Designing a minibinder against a TrmB domain protein

The target is a protein containing the N-terminal domain of the transcription regulator TrmB. The site is a largely helical surface, formed by a stretch near the start of the chain and the long helix at its end.

Target sequence: MRFFLSENLCSKMQLDSLDKDELIRCLLGLNELEGKVLLFLLKNPNSKVIEISGSLGKHRTSIQKTLSQLINRGMIMRKAVNMRRGYNFVYYSISKEKIKENLLKDVETWSELVKERIMEW

The starting binder has 86 residues and two helices: QNLIEMFFQMMENFIQQIFQILDEMMRQIREQASKQKDKDAEEGIEEIEEEKRQILFQLVEQMQEMLQNLLRQLDEAFDELEEEDQ

All structures and binding outcomes here come from computer prediction, not measurement. Each round mutates the baseline, the best design so far. Mutated residues are always the binder's, and the residues they touch are the target's.

Round 1 puts leucine in place of Phe8, which rests on Trp110, and valine in place of Phe19, which rests on Trp121. Predicted binding is about the same, and the baseline stays. Both smaller side chains keep their tryptophan partners, suggesting that neither contact requires a ring.

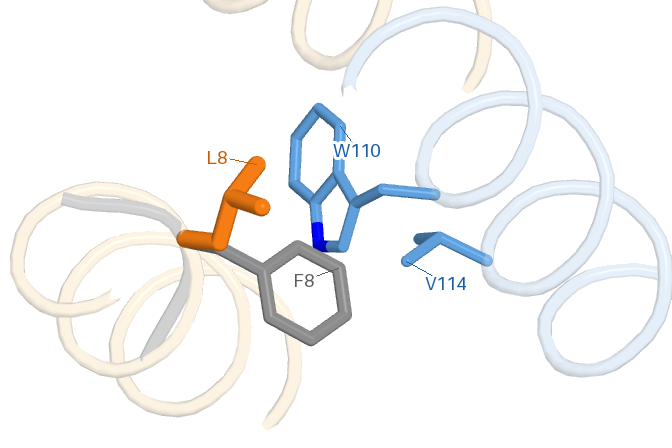
Leucine in place of Phe8 near Trp110 and Val114, with the old side chain gray, the new one orange and target residues blue. Dashes in these pictures mark polar contacts in a single prediction; the text goes by what most predictions agree on, which may be fewer bonds.

Round 2 tries leucine in place of Met11, glutamine in place of Phe57 and phenylalanine in place of Leu70. Met11 touches Phe3, Phe57 covers Lys115, Ile118 and Met119, and Leu70 grazes Leu23 and Leu27. The variant is predicted to bind worse, with no reliable placement on the target. Lost nonpolar contact at 57 or crowding at 70 could be responsible.

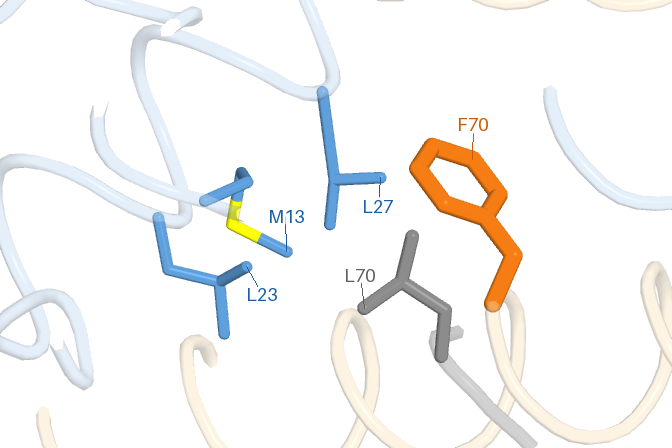
Phenylalanine in place of Leu70, overlaid on the earlier design's pose, near target Met13, Leu23 and Leu27.

Round 3 brings isoleucine in place of Phe8, methionine in place of Leu22 and glutamine in place of Arg53. Phe8 lies on Trp110, Leu22 has no regular partner, and Arg53 skims Ile118, Met119 and Trp121. This design is predicted to bind better and becomes the baseline. Ile8 keeps Trp110, Met22 reaches Trp121, and Gln53 lies against Ile118, hydrogen bonding to its backbone. Together they may secure the target's helix end, though no single mutation can be credited.

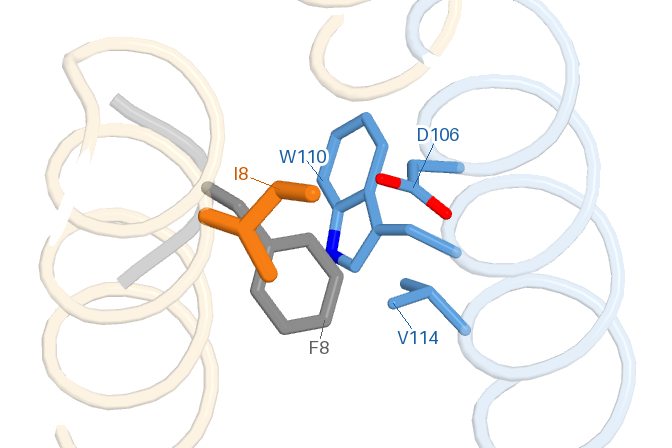
Isoleucine in place of Phe8, near target Asp106, Trp110 and Val114.

Round 4 places tyrosine in place of Asn2, a loop residue touching Leu28, and methionine in place of Gln53, the partner of Ile118. The prediction is for far worse binding, and the binder's position becomes uncertain. Methionine cannot make glutamine's hydrogen bond, and tyrosine may be too bulky; either could matter.

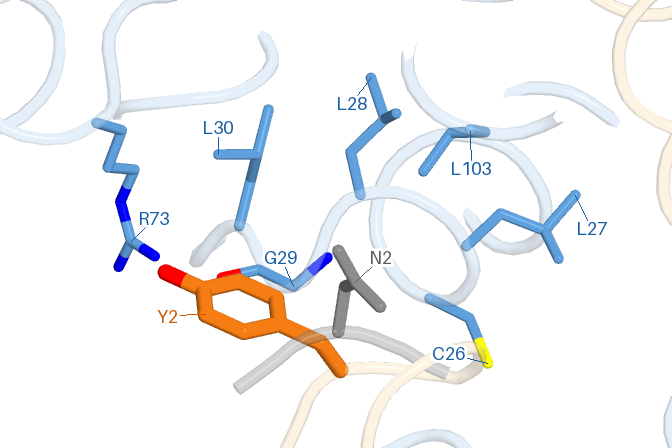
Tyrosine in place of Asn2, overlaid on the earlier design's pose, near target Leu27, Leu28 and Gly29.

Round 5 has one mutation, glutamate in place of Leu81, which lies against Lys20 and Leu39. It is predicted to bind far worse, with no dependable complex. Glutamate's long side chain may bring its charge up against nonpolar Leu39, but that is conjecture.

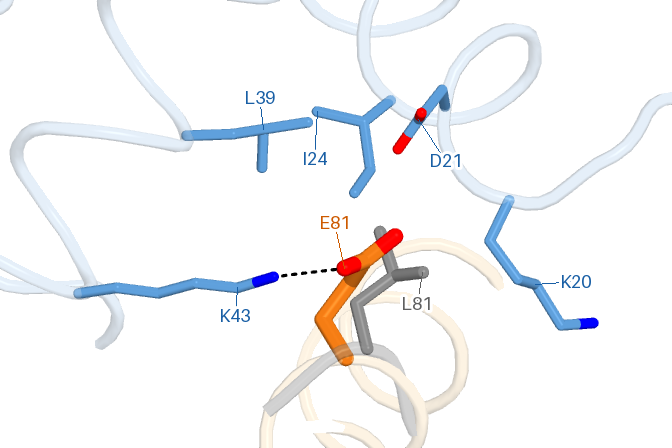
Glutamate in place of Leu81, near target Lys20, Asp21, Leu39 and Lys43.

Round 6 combines serine in place of Ile18, lysine in place of Glu82 and glutamate in place of Gln86. Of these, only Glu82 has a lasting contact, a salt bridge to Lys96. Far worse binding is predicted, and no clear arrangement emerges. Reversing that charge plausibly turns attraction into repulsion, although serine could also weaken the binder's first helix.

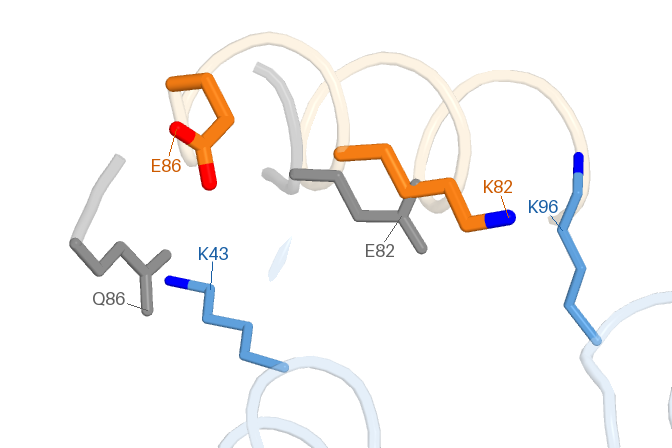
Lysine in place of Glu82 and glutamate in place of Gln86, near target Lys43 and Lys96.

Round 7 tests isoleucine in place of Leu74, which sits on Ile24 and Leu27. The binder is predicted to bind far worse and has no settled position. The two side chains are equal in size, but isoleucine branches closer to the backbone, so shape probably matters here.

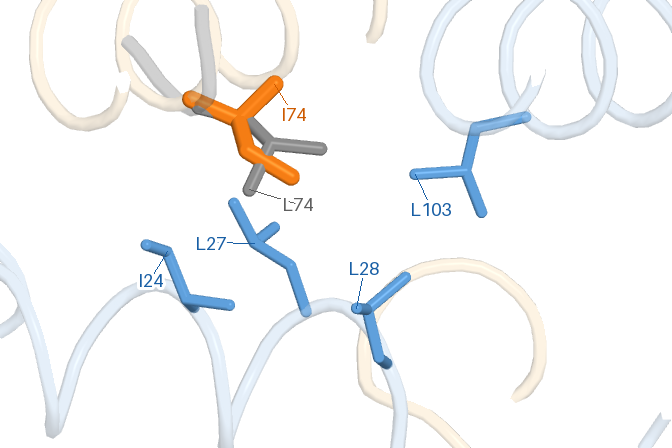
Isoleucine in place of Leu74, near target Ile24, Leu27, Leu28 and Leu103.

Round 8 uses valine in place of Phe7, valine in place of Ile8 and histidine in place of Leu67. Phe7 has no consistent target contact, Ile8 meets Trp110, and Leu67 meets Val107 and Trp110. Predicted binding is far worse, without a trustworthy complex. Polar histidine may fit that greasy patch poorly, and valines tend to destabilize helices.

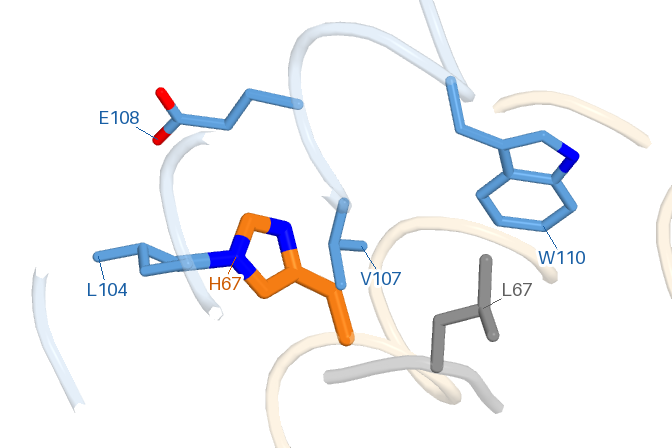
Histidine in place of Leu67, near target Leu104, Val107, Glu108 and Trp110.

Round 9 puts methionine in place of Phe7, which makes no sustained contact with the target. This design is predicted to bind far better and takes over as the baseline. Met7 has no regular partner either, so the contacts do not explain the gain.

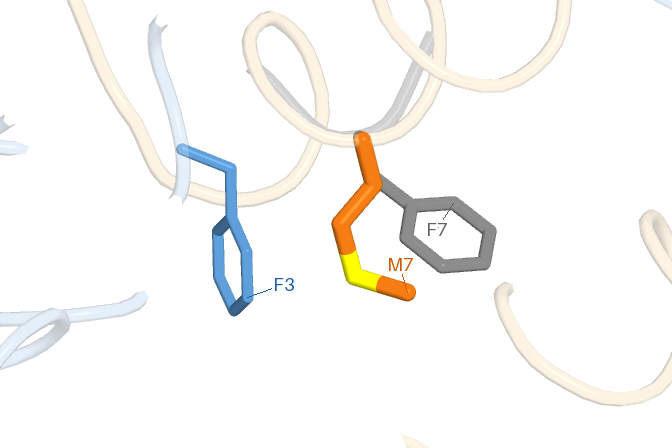
Methionine in place of Phe7, shown with target Phe3.

Round 10 tries phenylalanine in place of Leu74, the residue against Ile24 and Leu27. It is predicted to bind far worse, and its placement is unreliable. As with isoleucine, a nonpolar side chain of another shape seems a poor substitute.

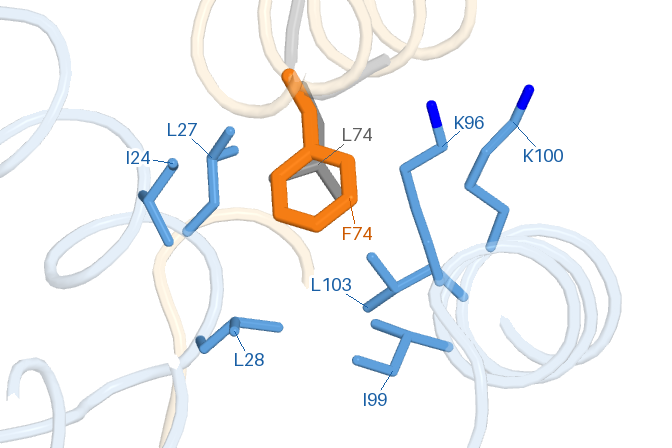
Phenylalanine in place of Leu74, near target Ile24, Leu27, Ile99 and Leu103.

Round 11 pairs phenylalanine in place of Met11, which by now touches Trp110, with aspartate in place of Gln16, which hydrogen bonds to Arg117. The pair is predicted to bind better, and both mutations join the baseline. Phe11 sets its ring against Trp110, while the new aspartate forms a salt bridge with Arg117. Aromatic contact, charge pairing or both may account for the gain.

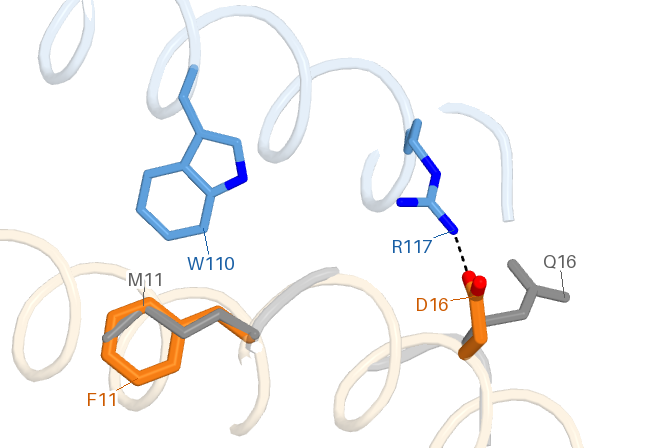
Phenylalanine in place of Met11 and aspartate in place of Gln16, with target Trp110 and Arg117.

Round 12 introduces arginine in place of Glu49, lysine in place of Gln73 and phenylalanine in place of Leu74. Glu49 has no stable partner, Gln73 brushes Leu23, and Leu74 rests on Ile24 and Leu27. Binding is predicted to be worse. Yet Arg49 hydrogen bonds to the backbone of Trp121, Lys73 pairs with the target's Asp16, and Phe74 additionally reaches Leu28, Ile99 and Lys100. The binder's Leu3 loses Cys10 and its backbone bond to Cys26, so the added contacts may come at the cost of fit elsewhere.

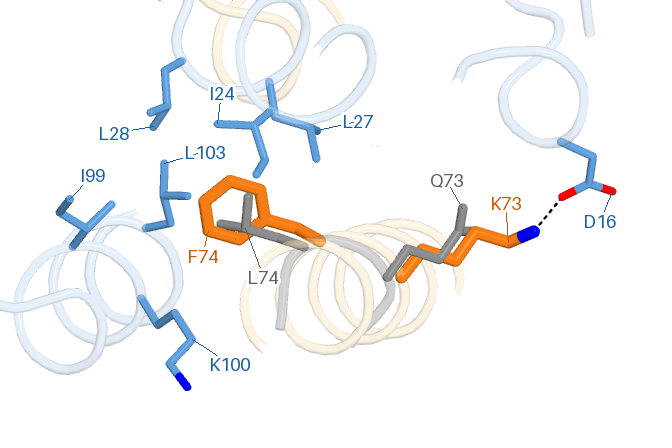
Phenylalanine in place of Leu74 and lysine in place of Gln73, near target Asp16, Ile24, Leu27 and Ile99.

Round 13 sets alanine in place of Leu56, which contacts Ile118 and Trp121. The result is far worse predicted binding. Ala56 still touches Ile118 but no longer reaches Trp121, and the binder's Ile15 and Phe19 lose Val114 and Arg117, respectively. Leucine's bulk probably holds this nonpolar cluster together.

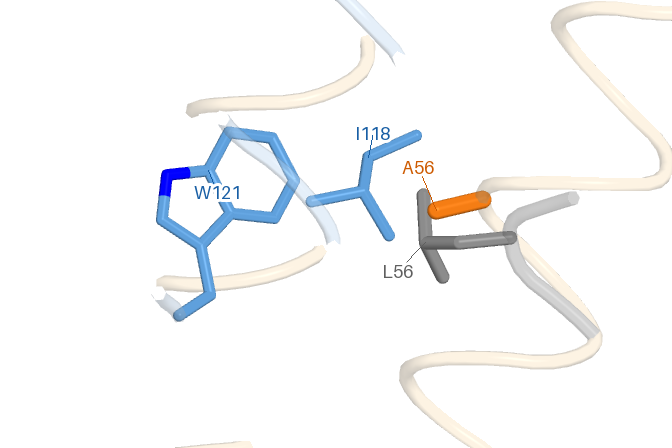
Alanine in place of Leu56, with target Ile118 and Trp121.

Round 14 takes asparagine in place of Glu12, leucine in place of Phe57 and aspartate in place of Leu81. Glu12 engages Trp110 and Arg117, Phe57 covers Lys115, Ile118 and Met119, and Leu81 touches Lys20 and Leu39. Predicted binding hardly moves, and the baseline stands. Asn12 keeps a hydrogen bond to Trp110 but gives up the Arg117 salt bridge, and Leu57 loses Met119. Asp81 leaves Leu39 and pairs with Lys43, despite nearing the like-charged Asp21. That pairing may offset the losses, and the failure of glutamate in round 5 is evidently no general ban on acids here.

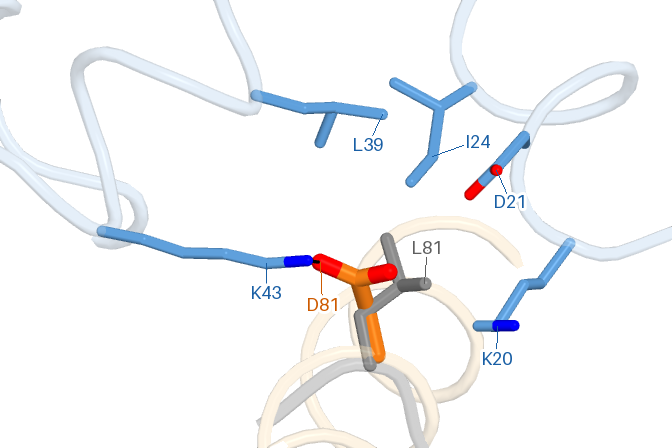
Aspartate in place of Leu81, near target Lys20, Asp21, Leu39 and Lys43.

Round 15 has glutamate in place of Lys52, phenylalanine in place of Leu74 and alanine in place of Leu81. The old residues touch, in turn, Trp121, Ile24 with Leu27, and Lys20 with Leu39. This variant is predicted to bind worse. Glu52 stays on Trp121, Phe74 adds Leu28 and Ile99, and Ala81 trades its side-chain contacts for a backbone hydrogen bond to Lys43. The binder's Asp23 and Leu56 both lose Trp121, hinting again that the larger ring unsettles the fit, though its effect is not isolated.

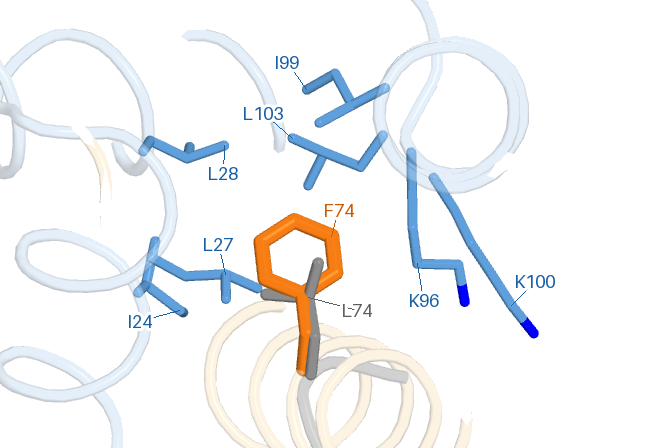
Phenylalanine in place of Leu74, near target Ile24, Leu27, Leu28 and Ile99.

Round 16 isolates leucine in place of Phe57, which lies over Lys115, Ile118 and Met119. Predicted binding is essentially unchanged, so phenylalanine stays. Leu57 keeps Lys115 and Ile118, suggesting that the Met119 contact is dispensable.

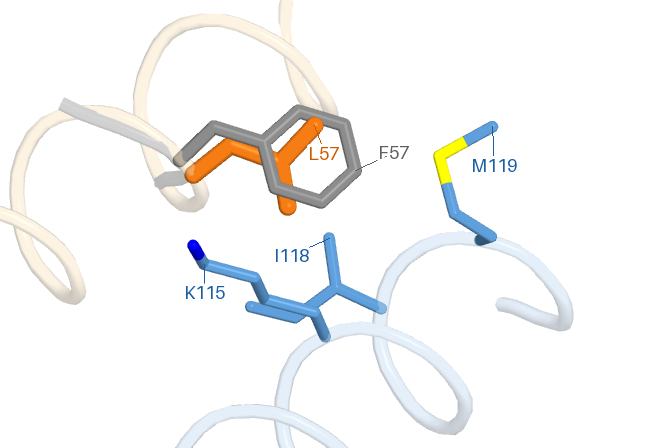
Leucine in place of Phe57, with target Lys115, Ile118 and Met119.

Round 17 combines methionine in place of Gln1, alanine in place of Asp23 and valine in place of Leu67. Gln1 grazes Gly29, Asp23 hydrogen bonds to Trp121, and Leu67 spans Val107 and Trp110. The design is predicted to bind far worse. Met1 changes little, but Ala23 lets go of Trp121, as does the binder's Met22, and Val67 reaches only Val107. A looser hold on both tryptophans is a likely cause.

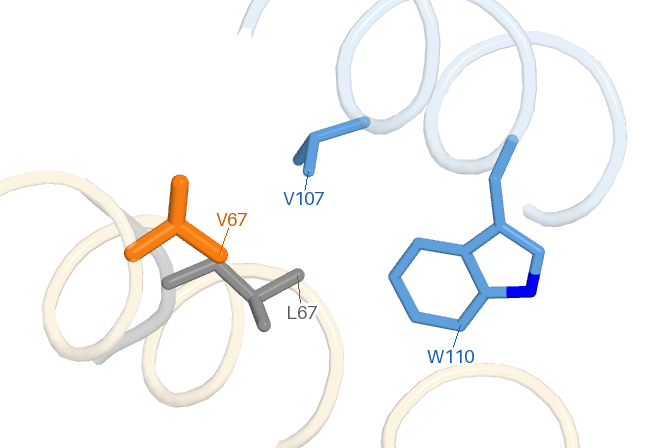
Valine in place of Leu67, with target Val107 and Trp110.

Round 18 puts valine in place of Leu3, alanine in place of Leu67 and isoleucine in place of Leu70. Leu3 nestles among Cys10, Leu15, Cys26 and Leu27, Leu67 touches Val107 and Trp110, and Leu70 touches Leu27. Worse binding is predicted. Val3 touches just Leu5 and Leu27, its backbone bond shifting from Cys26 to Leu27. Ala67 loses Trp110, while Ile70 keeps Leu27. The shortened side chains probably leave nonpolar surface uncovered.

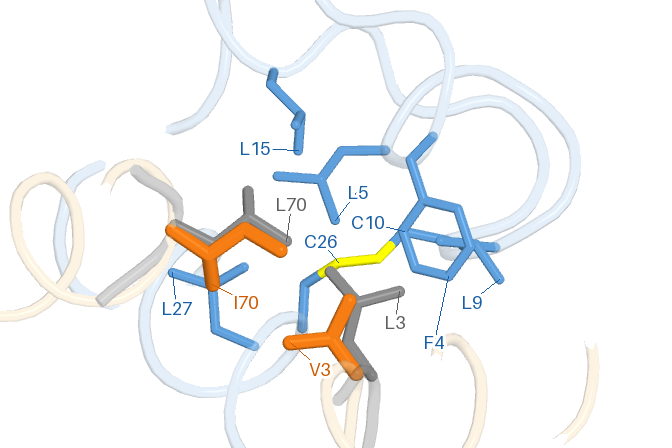
Valine in place of Leu3 and isoleucine in place of Leu70, near target Cys10, Leu15, Cys26 and Leu27.

Round 19 tests histidine in place of Gln64, which hydrogen bonds to Ser111. The variant is predicted to bind about as well and is not adopted. His64 stays against Ser111 and bonds to Glu108 instead, apparently an even trade.

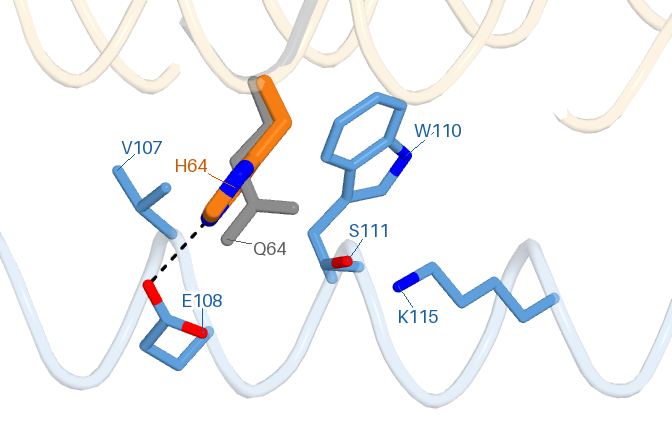
Histidine in place of Gln64, near target Glu108, Ser111 and Lys115.

The best design is the baseline from round 11, predicted to bind far better than the start, with a confidently modelled interface. It carries Met7, Ile8, Phe11, Asp16, Met22 and Gln53.

Its sequence: QNLIEMMIQMFENFIDQIFQIMDEMMRQIREQASKQKDKDAEEGIEEIEEEKQQILFQLVEQMQEMLQNLLRQLDEAFDELEEEDQ

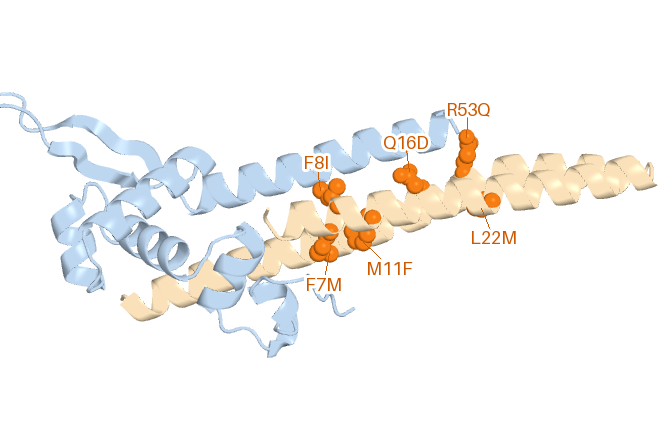
The final complex, with the target pale blue, the binder pale orange and side chains that differ from the start as orange spheres.

The predictions favor a binder that covers the target's nonpolar patches with closely fitted side chains. The clearest cases are leucine at binder position 74, on Ile24 and Leu27, and at 56, on Ile118 and Trp121. Combined mutations also point to leucine at 3, by Cys26, and at 67, by Val107 and Trp110. The favored design further meets Trp110 with its Ile8 and Phe11, and Trp121 with its Met22 and Asp23. Methionine is preferred to phenylalanine at 7, for reasons unknown.

Around these patches, the predictions favor acids facing the target's basic residues, as with binder Asp16 at Arg117 and Glu82 at Lys96, and a hydrogen-bonding glutamine at 53, although each was changed only alongside other mutations. Position 57 accepts phenylalanine or leucine, and 64 glutamine or histidine. The predictions argue against reshaping Leu74, shrinking Leu56 or putting glutamate at 81, and less firmly against shortening Leu3 or Leu67 or reversing the charge at 82. Extra contacts alone do not ensure better predicted binding.